Engineer: The target is a helix-turn-helix family protein from Bacilli, possibly a single domain of it. The site spans helices and adjoining loops, and the binder is a 116-residue nanobody, numbered sequentially rather than by an antibody scheme.

Target: MSVQENIKKIREAKGITQTSVAKYASLSEMQYYRLEKEAKKIDPNVLFYIAKFLGVDMNIFFNDELTDNVIKDFVK

Starting nanobody: QVQLQESGGGLVQPGGSLRLSCAASGDFFSTYQMGWYRQSPGKQRELVATIYSDGDTFHVYSVKGRFTISRENAKNAWYLQMNSLKPEDTGVYYCHAIRRSGRGSWGQGTQVTVSS

Backbone model:
């Protein structure tokens, strides 16, 4: 799983819209949409605010098992 | 371990106000983030507002200007002040605390009903 896929999985599991994350991270909706879709390096400053908004440490996005654990805890 | 208990829900007329409280017990010092979520019948639980350990806050558009999330660290408590309530705000409201590990805890929920 890519970092982008793990970001998307956590956001969707928490019921958070792309619009909300984009606004918190000071991105346009189109910029955030592309961020989740495109397999390219994410600006560390942007990733920091995404992680903060979603309530996770940044390292979780880089680990599929940790991502899955966050999702399981939230749903329960 | 953190245990969460919501209170302050009830029946209120449109335009009215309610203040929800979430009391935490257990390991409060590990709390990274607190959020209020709501769930209407037949719908998915959705974010309403978030407050972070640094005091930063976020409110979704549908409640911005009407609802205010806050915290009282001395009491291990968080609040959601709900003003100008609308029938669309009806649902079960849950508080959710997230630890630095990314692990979270849910409250039991408190019913908010906005109806004439």
């Amino acid at each position: 799983m890519s970092v982008q896929e793990n970001i998307k999985k956590i956001r969707e599991a928490k019921g958070i819209t792309q619009t909300s994350v984009a606004k918190y991270a000071s991105l346009s909706e189109m910029q955030y949409y592309r961020l989740e879709k495109e397999a390219k390096k994410i600006d560390p400053n942007v990733l920091f605010y995404i992680a903060k908004f979603l309530g996770v440490d940044m390292n979780i996005f880089f680990n599929d098992e940790l991502t899955d654990n966050v999702i399981k805890d939230f749903v329960k | 371990q953190v245990q969460l208990q919501e209170s302050g829900g009830g029946l209120v007329q449109p335009g009215g106000s309610l203040r929800l409280s979430c009391a935490a017990s257990g390991d409060f010092f590990s709390t990274y983030q607190m959020g209020w979520y709501r769930q209407s019948p037949g719908k998915q639980r959705e974010l309403v507002a978030t407050i972070y350990s640094d005091g930063d806050t976020f409110h979704v558009y549908s409640v911005k200007g009407r609802f205010t999330i806050s915290r009282e660290n001395a009491k291990n408590a968080w609040y959601l002040q709900m003003n100008s309530l609308k029938p669309e705000d009806t649902g079960v409201y849950y508080c959710h605390a997230i630890r630095r590990s990314g692990r979270g805890s849910w409250g039991q929920g408190t019913q908010v009903t906005v109806s004439s």

Analyst: Every structure and binding outcome here is computed, and none is measured. At the start, the nanobody's CDR1 lies against target Gly55, CDR2 covers target Tyr24, Lys52 and Phe53, and CDR3 joins framework residues around target Asp73 and Phe74.

Engineer: What verdict would you give Tyr32Arg, in CDR1, for binding the target?

Analyst: Favourable; predicted binding goes up sharply. The tyrosine simply rests on target Gly55, whereas arginine hydrogen-bonds to that residue's backbone and forms a salt bridge with target Asp57. A long, positive side chain seems to suit this loop. Binder Leu47 also gains a backbone hydrogen bond with target Gly15, although binder Gln33 loses its backbone-directed bonds. This mutant becomes the current lead.

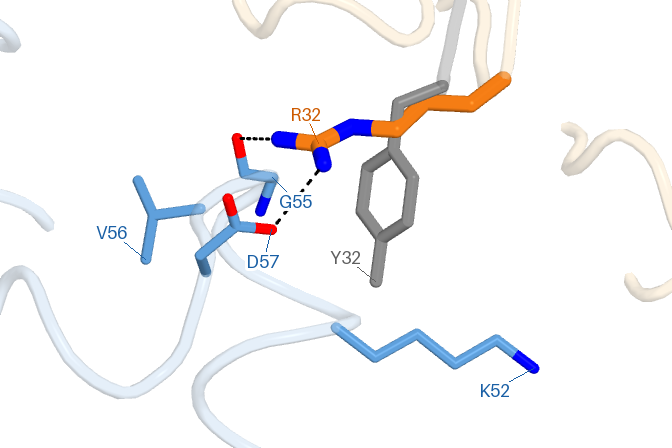
Tyr32Arg near target Gly55 and Asp57, with the old side chain gray, the new one orange and target residues blue. These views use one predicted model apiece and draw its polar contacts as dashes; the text follows the consensus of the predictions, so the two can differ.

Engineer: Could Gly104Glu, in CDR3, give the binder a tighter hold?

Analyst: No, a looser hold is predicted. Glycine's backbone hydrogen-bonds to target Asp73. Glutamate instead pairs with target Lys14, but brings its negative charge close to Asp73. The lost bond and the repulsion may together outweigh the new salt bridge.

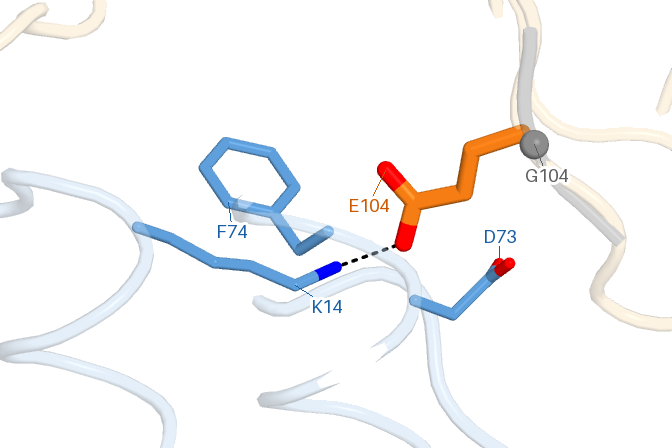
Gly104Glu with target Lys14, Asp73 and Phe74.

Engineer: Is Arg32Met deleterious to binding?

Analyst: Yes, it is predicted to be severely deleterious. Methionine is long, but has neither the charge to pair with target Asp57 nor a side-chain donor for target Gly55. That is a plausible cause, though the mutant has no reliable pose to inspect.

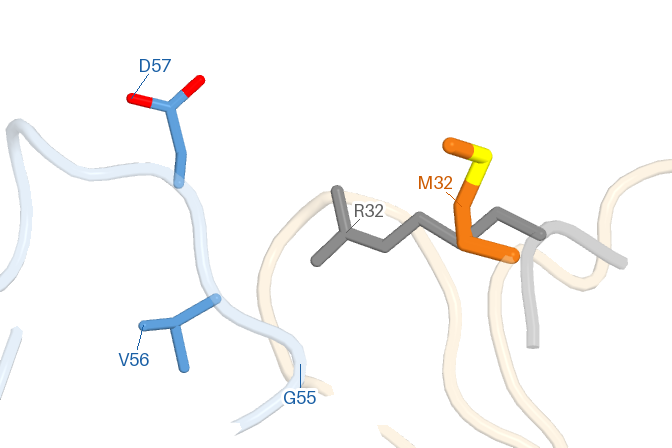
Arg32Met beside target Gly55, Val56 and Asp57.

Engineer: How would Tyr52Asp, in CDR2, change engagement with the target?

Analyst: It weakens predicted engagement. The tyrosine ring lies against target Tyr24 and Lys52, and aspartate trades that packing for a salt bridge to Lys52. Binder Asp56 also loses its hydrogen bond to target Tyr24. Covering this patch appears more valuable than adding a charge.

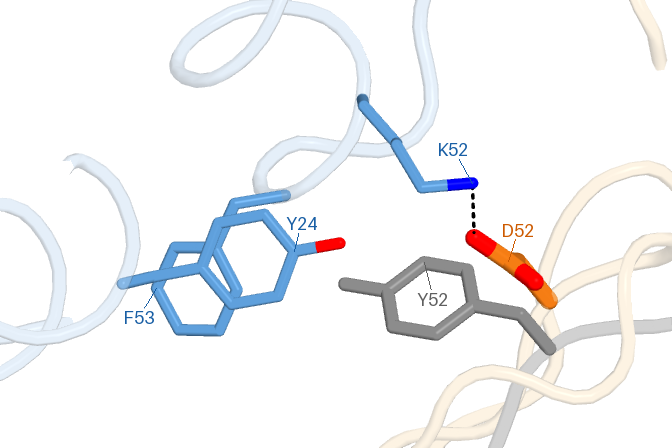
Tyr52Asp with target Tyr24, Lys52 and Phe53.

Engineer: What is your verdict on Arg103Tyr, in CDR3?

Analyst: Favourable; computed binding goes up. In the current lead, the arginine only grazes target Asp73, while tyrosine settles against target Asn69, Val70 and Asp73. The broad ring probably fits this surface better. Binder Gln44 gains a hydrogen bond to the backbone of target Ala13, and binder Arg32 loses its bond to target Gly55. The current lead is now Tyr32Arg + Arg103Tyr.

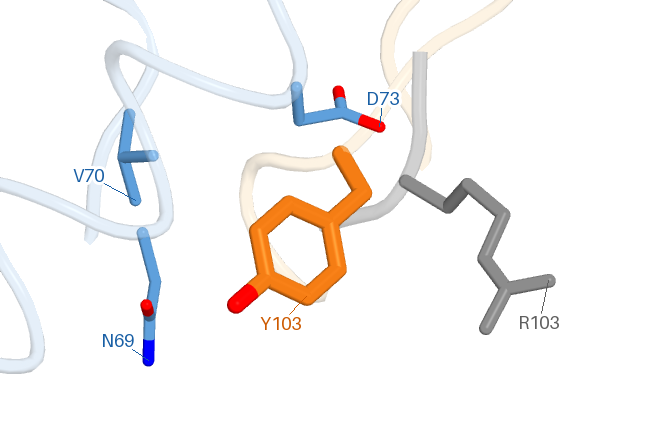
Arg103Tyr with target Asn69, Val70 and Asp73.

Engineer: Could Asp54Asn, in CDR2, tighten the hold?

Analyst: No, the modelled hold is much looser. Aspartate forms a salt bridge with target Lys52, whereas asparagine finds no consistent partner. The pose shifts, and binder Gln44 and Leu47 lose their bonds to the target backbone. Since the two side chains are similar in shape, the charge is probably what matters.

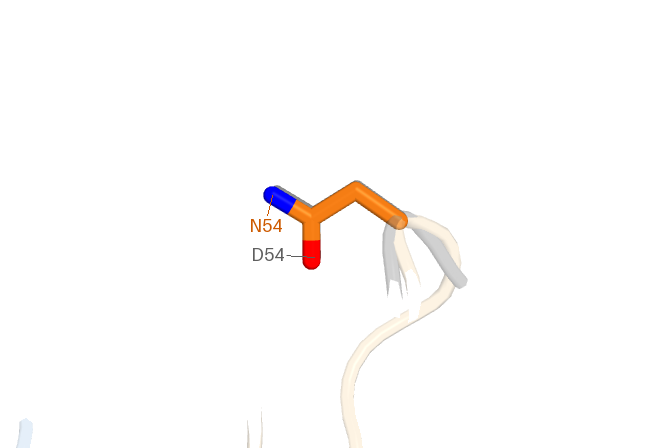
Asp54Asn in an overlay of the two binders.

Engineer: Is Phe58Arg + Tyr103Gly, spanning CDR2 and CDR3, deleterious?

Analyst: Yes, strongly so in the prediction, and no dependable pose emerges. Binder Phe58 normally nestles among target Ser20, Lys23, Tyr24 and Phe53. Arginine would put a positive charge near that lysine, while glycine removes the ring at binder position 103. Either substitution could be responsible.

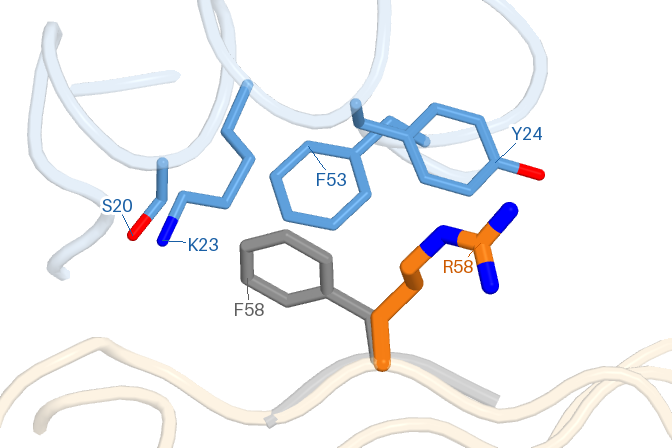
Phe58Arg in an overlay with target Ser20, Lys23, Tyr24 and Phe53.

Engineer: How would Gln33Leu, in CDR1, alter engagement?

Analyst: It greatly weakens predicted engagement. Glutamine only skims target Lys52, Phe53 and Gly55. With leucine the nanobody adopts a different pose, placing that side chain on target Pro44 and Phe62. A hydrophobic residue may favour another patch, but the light original contacts do not explain so large a loss.

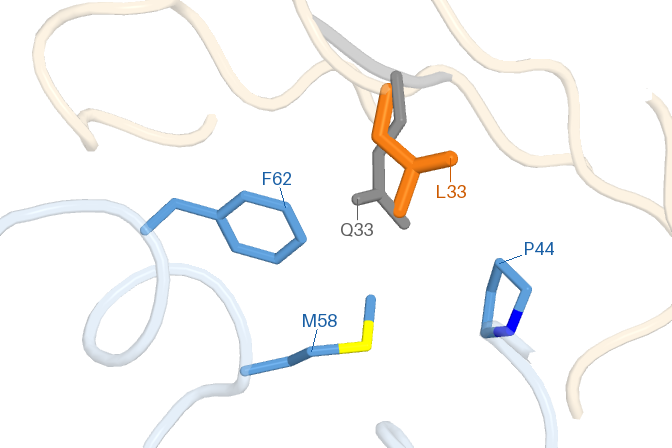
Gln33Leu in an overlay with target Pro44, Met58 and Phe62.

Engineer: How would you judge Phe58Arg + Tyr103His?

Analyst: Unfavourable; expected binding falls steeply, and the nanobody cannot be placed with confidence. Histidine keeps a ring at binder position 103, yet the pair still fares badly. Losing phenylalanine's packing on target Tyr24 and Phe53 may contribute, but this mutant does not separate the two substitutions.

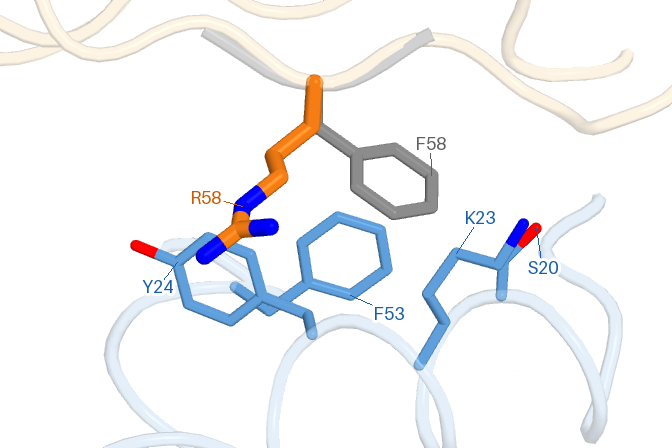
Phe58Arg overlaid beside target Ser20, Lys23, Tyr24 and Phe53.

Engineer: Could Gly104Asn give a firmer grip?

Analyst: No, a far looser one is predicted, with no trustworthy pose. Asparagine is neutral, so charge repulsion cannot be the whole problem at this position. Glycine's small size or backbone freedom may be what lets CDR3 bond to target Asp73.

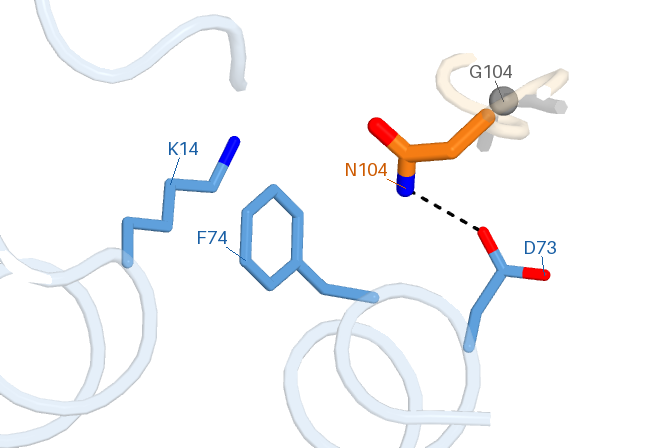
Gly104Asn with target Lys14, Asp73 and Phe74.

Engineer: Does Ile98Gln, in CDR3, harm binding?

Analyst: Yes, the computed harm is large. Isoleucine lightly touches target Lys14 and Gly55, and glutamine is just as peripheral at target Gly55 and Val70, so direct contacts explain little. Binder Gln44 and Leu47 lose bonds to the backbone of target Glu12 and Gly15, suggesting that isoleucine helps seat the nanobody indirectly.

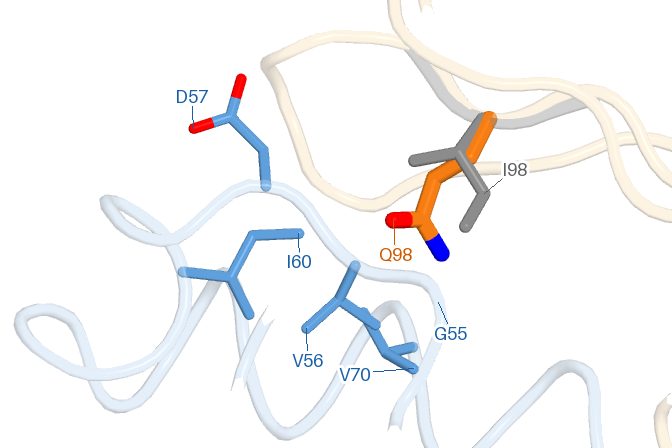
Ile98Gln in an overlay with target Gly55, Val56 and Val70.

Engineer: What would Tyr103His do to engagement?

Analyst: It weakens modelled engagement substantially. Tyrosine's packing across target Asn69, Val70 and Asp73 dwindles to a glancing contact with Asp73. The smaller, more polar ring seems unable to cover this surface. This substitution is therefore costly even without Phe58Arg.

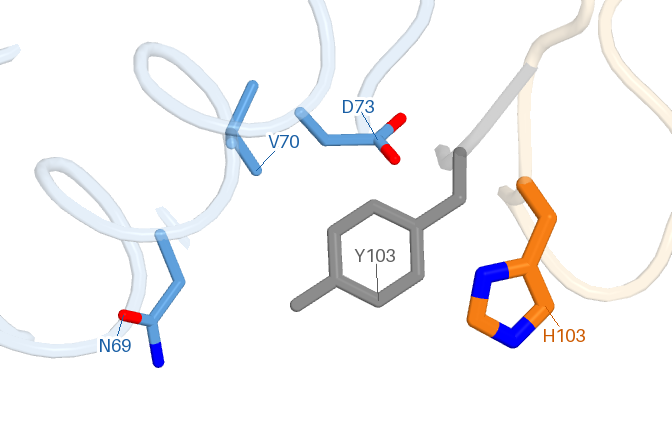
Tyr103His with target Asn69, Val70 and Asp73.

Engineer: What verdict does Asp54Tyr get?

Analyst: Unfavourable; predicted binding drops a long way. The salt bridge with target Lys52 disappears, and tyrosine makes no stable contact in return. The pose moves, giving binder Gln33 new contacts along target Gly55 to Asp57 while binder Gln44 and Leu47 lose hydrogen bonds. As with asparagine, the missing negative charge is the likely cause.

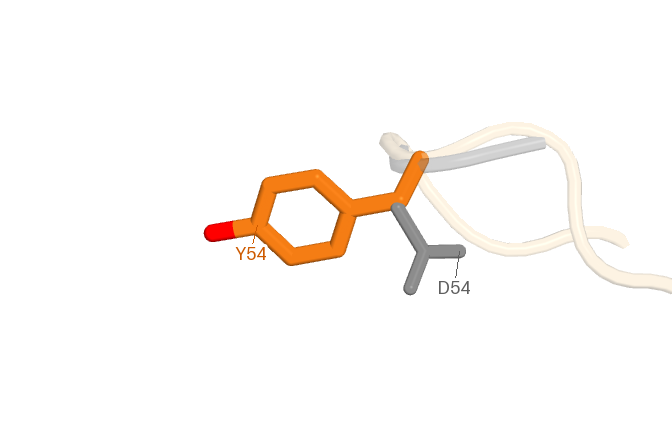
Asp54Tyr with the two binders superimposed.

Engineer: Could Gly102Arg + Gly104Met, both in CDR3, tighten the hold?

Analyst: No, the expected hold is much looser. Binder position 102 goes from faint contact to packing on target Asn69 and Val70 and pairing with Asp73, while methionine lies on target Asp73 and Phe74. However, the backbone bond from binder Gly104 goes, and binder Tyr103 loses its packing on target Val70 and Asp73. The new side chains may displace more useful contacts, though their separate effects are unknown.

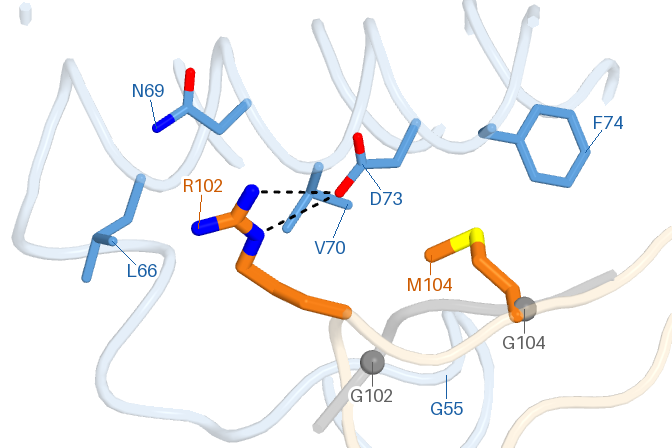
Gly102Arg + Gly104Met with target Asn69, Val70, Asp73 and Phe74.

Engineer: With tyrosine now at binder position 103, is Gly104Glu deleterious?

Analyst: Yes, it is predicted to be highly deleterious. Glutamate pairs with target Lys14 and leans on target Phe74, but the backbone bond to target Asp73 is lost, and binder Tyr103 comes off target Val70. Again, a side chain here seems to disturb how the loop sits.

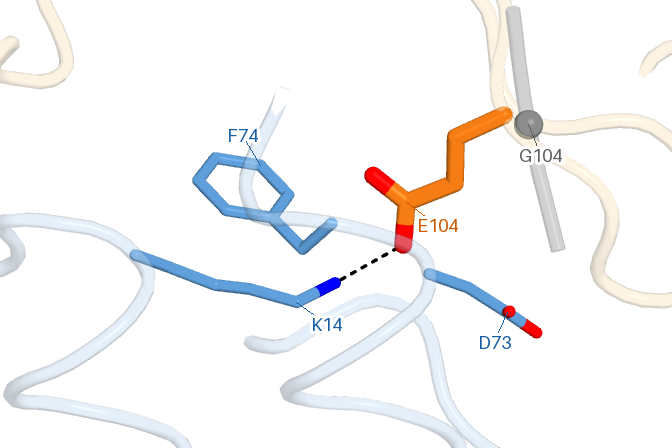
Gly104Glu beside target Lys14, Asp73 and Phe74.

Engineer: How would Tyr103Asn affect engagement?

Analyst: It weakens computed engagement drastically, leaving no credible pose. Asparagine is probably too short and polar to replace tyrosine's packing on target Asn69, Val70 and Asp73, which agrees with the histidine mutant.

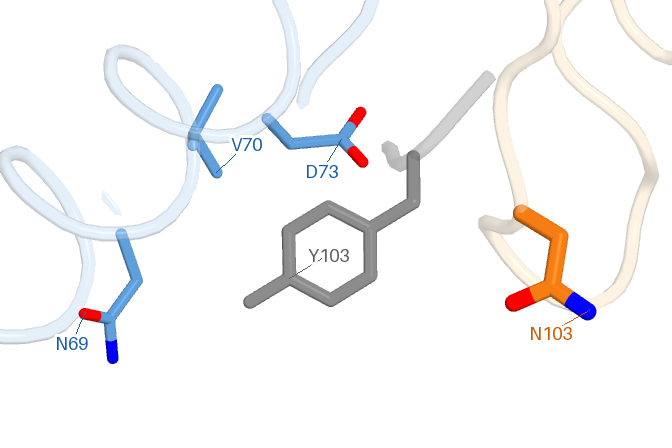
Tyr103Asn in an overlay with target Asn69, Val70 and Asp73.

Engineer: How do you rate Phe58Tyr for binding?

Analyst: Unfavourable; predicted binding goes down sharply. Tyrosine hydrogen-bonds to target Ser20 and still touches Ser20 and Phe53, but loses the packing on target Lys23 and Tyr24. Binder Gln44, Leu47 and Tyr52 also lose bonds to the target backbone. Accommodating the hydroxyl may pull the ring out of a snug fit.

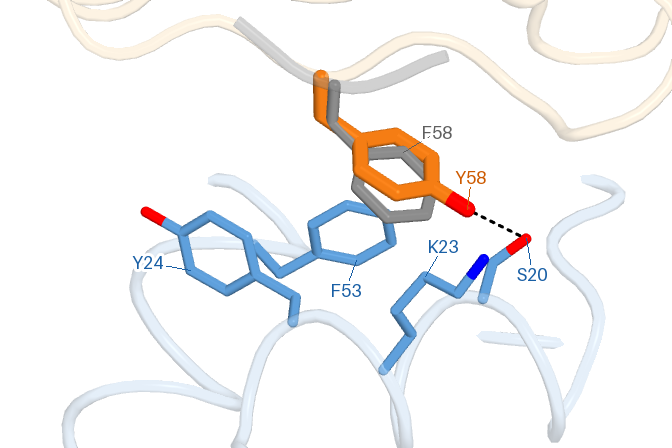
Phe58Tyr with target Ser20, Lys23, Tyr24 and Phe53.

Engineer: Could Tyr52Trp + Tyr103Met give a tighter hold?

Analyst: Yes, a much tighter hold is predicted. Tryptophan keeps the packing on target Tyr24 and Lys52 and the bond to the Lys52 backbone, and its larger ring also reaches target Phe53. Methionine rests only on target Asp73, covering less than tyrosine does. At target Gly55, binder Arg32 regains its hydrogen bond and binder Ile98 gains packing. Wider aromatic contact may help, but neither substitution is isolated, so the credit belongs to the pair. Both join the current lead.

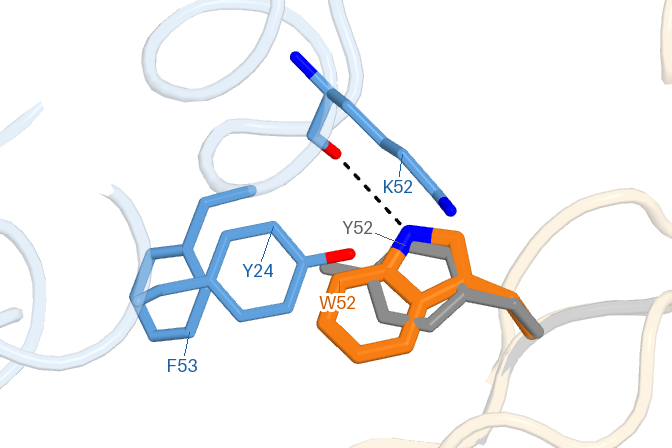
Tyr52Trp with target Tyr24, Lys52 and Phe53.

Engineer: Is Phe58Ala deleterious to binding?

Analyst: Yes, deleterious in the prediction. Alanine retains contact with target Phe53 but no longer reaches target Ser20, Lys23 or Tyr24. A methyl group presumably leaves much of the ring's space empty, and the current lead keeps phenylalanine.

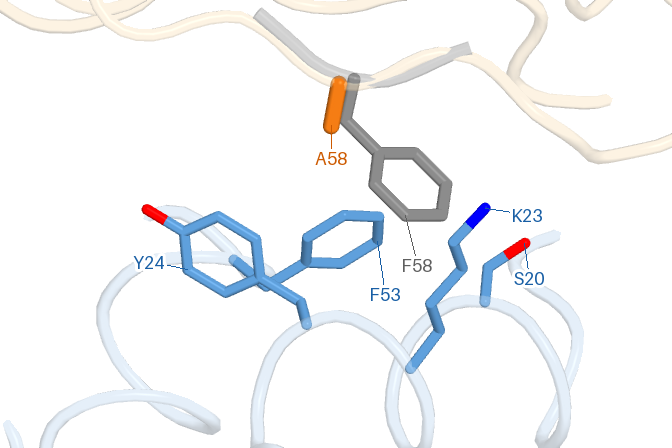
Phe58Ala with target Ser20, Lys23, Tyr24 and Phe53.

Engineer: Which design comes out best overall?

Analyst: Tyr32Arg + Tyr52Trp + Arg103Met, relative to the starting nanobody. Its predicted binding is far better than at the start, and its interface is modelled with confidence.

Final nanobody: QVQLQESGGGLVQPGGSLRLSCAASGDFFSTRQMGWYRQSPGKQRELVATIWSDGDTFHVYSVKGRFTISRENAKNAWYLQMNSLKPEDTGVYYCHAIRRSGMGSWGQGTQVTVSS

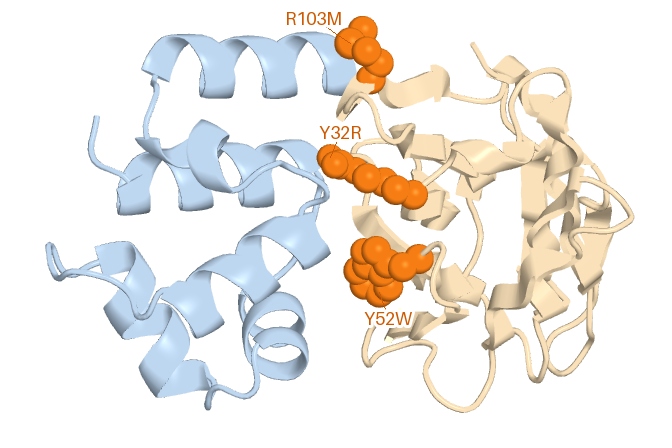
The whole final complex, with the target pale blue, the binder pale orange and the side chains that differ from the start as orange spheres.

Engineer: So what does this target want from a binder?

Analyst: The predictions favour aromatic packing around target Tyr24 and Phe53, supplied by binder Trp52 and Phe58, with a negative charge at binder position 54 for target Lys52. They favour arginine at binder position 32 for bonding to the target Gly55 backbone, although its earlier salt bridge is not evident in the final complex.

Near target Asp73, they favour glycine at binder position 104 and a sizeable, uncharged packing residue at 103: tyrosine, or methionine when paired with Trp52. Binder Gln33 and Ile98 are best retained despite their modest contacts. The framework contributes too, with binder Gln44 and Leu47 bonding to the target backbone and binder Tyr37 and Trp106 lying on target Phe74, though no mutant probes those positions.

The predictions argue against shrinking the rings at binder positions 52 and 58, adding a hydroxyl at 58, neutralising 54, putting smaller polar residues at 103 or giving 104 a side chain. On this target, a new salt bridge or hydrogen bond often fails to repay the packing and backbone contacts it displaces.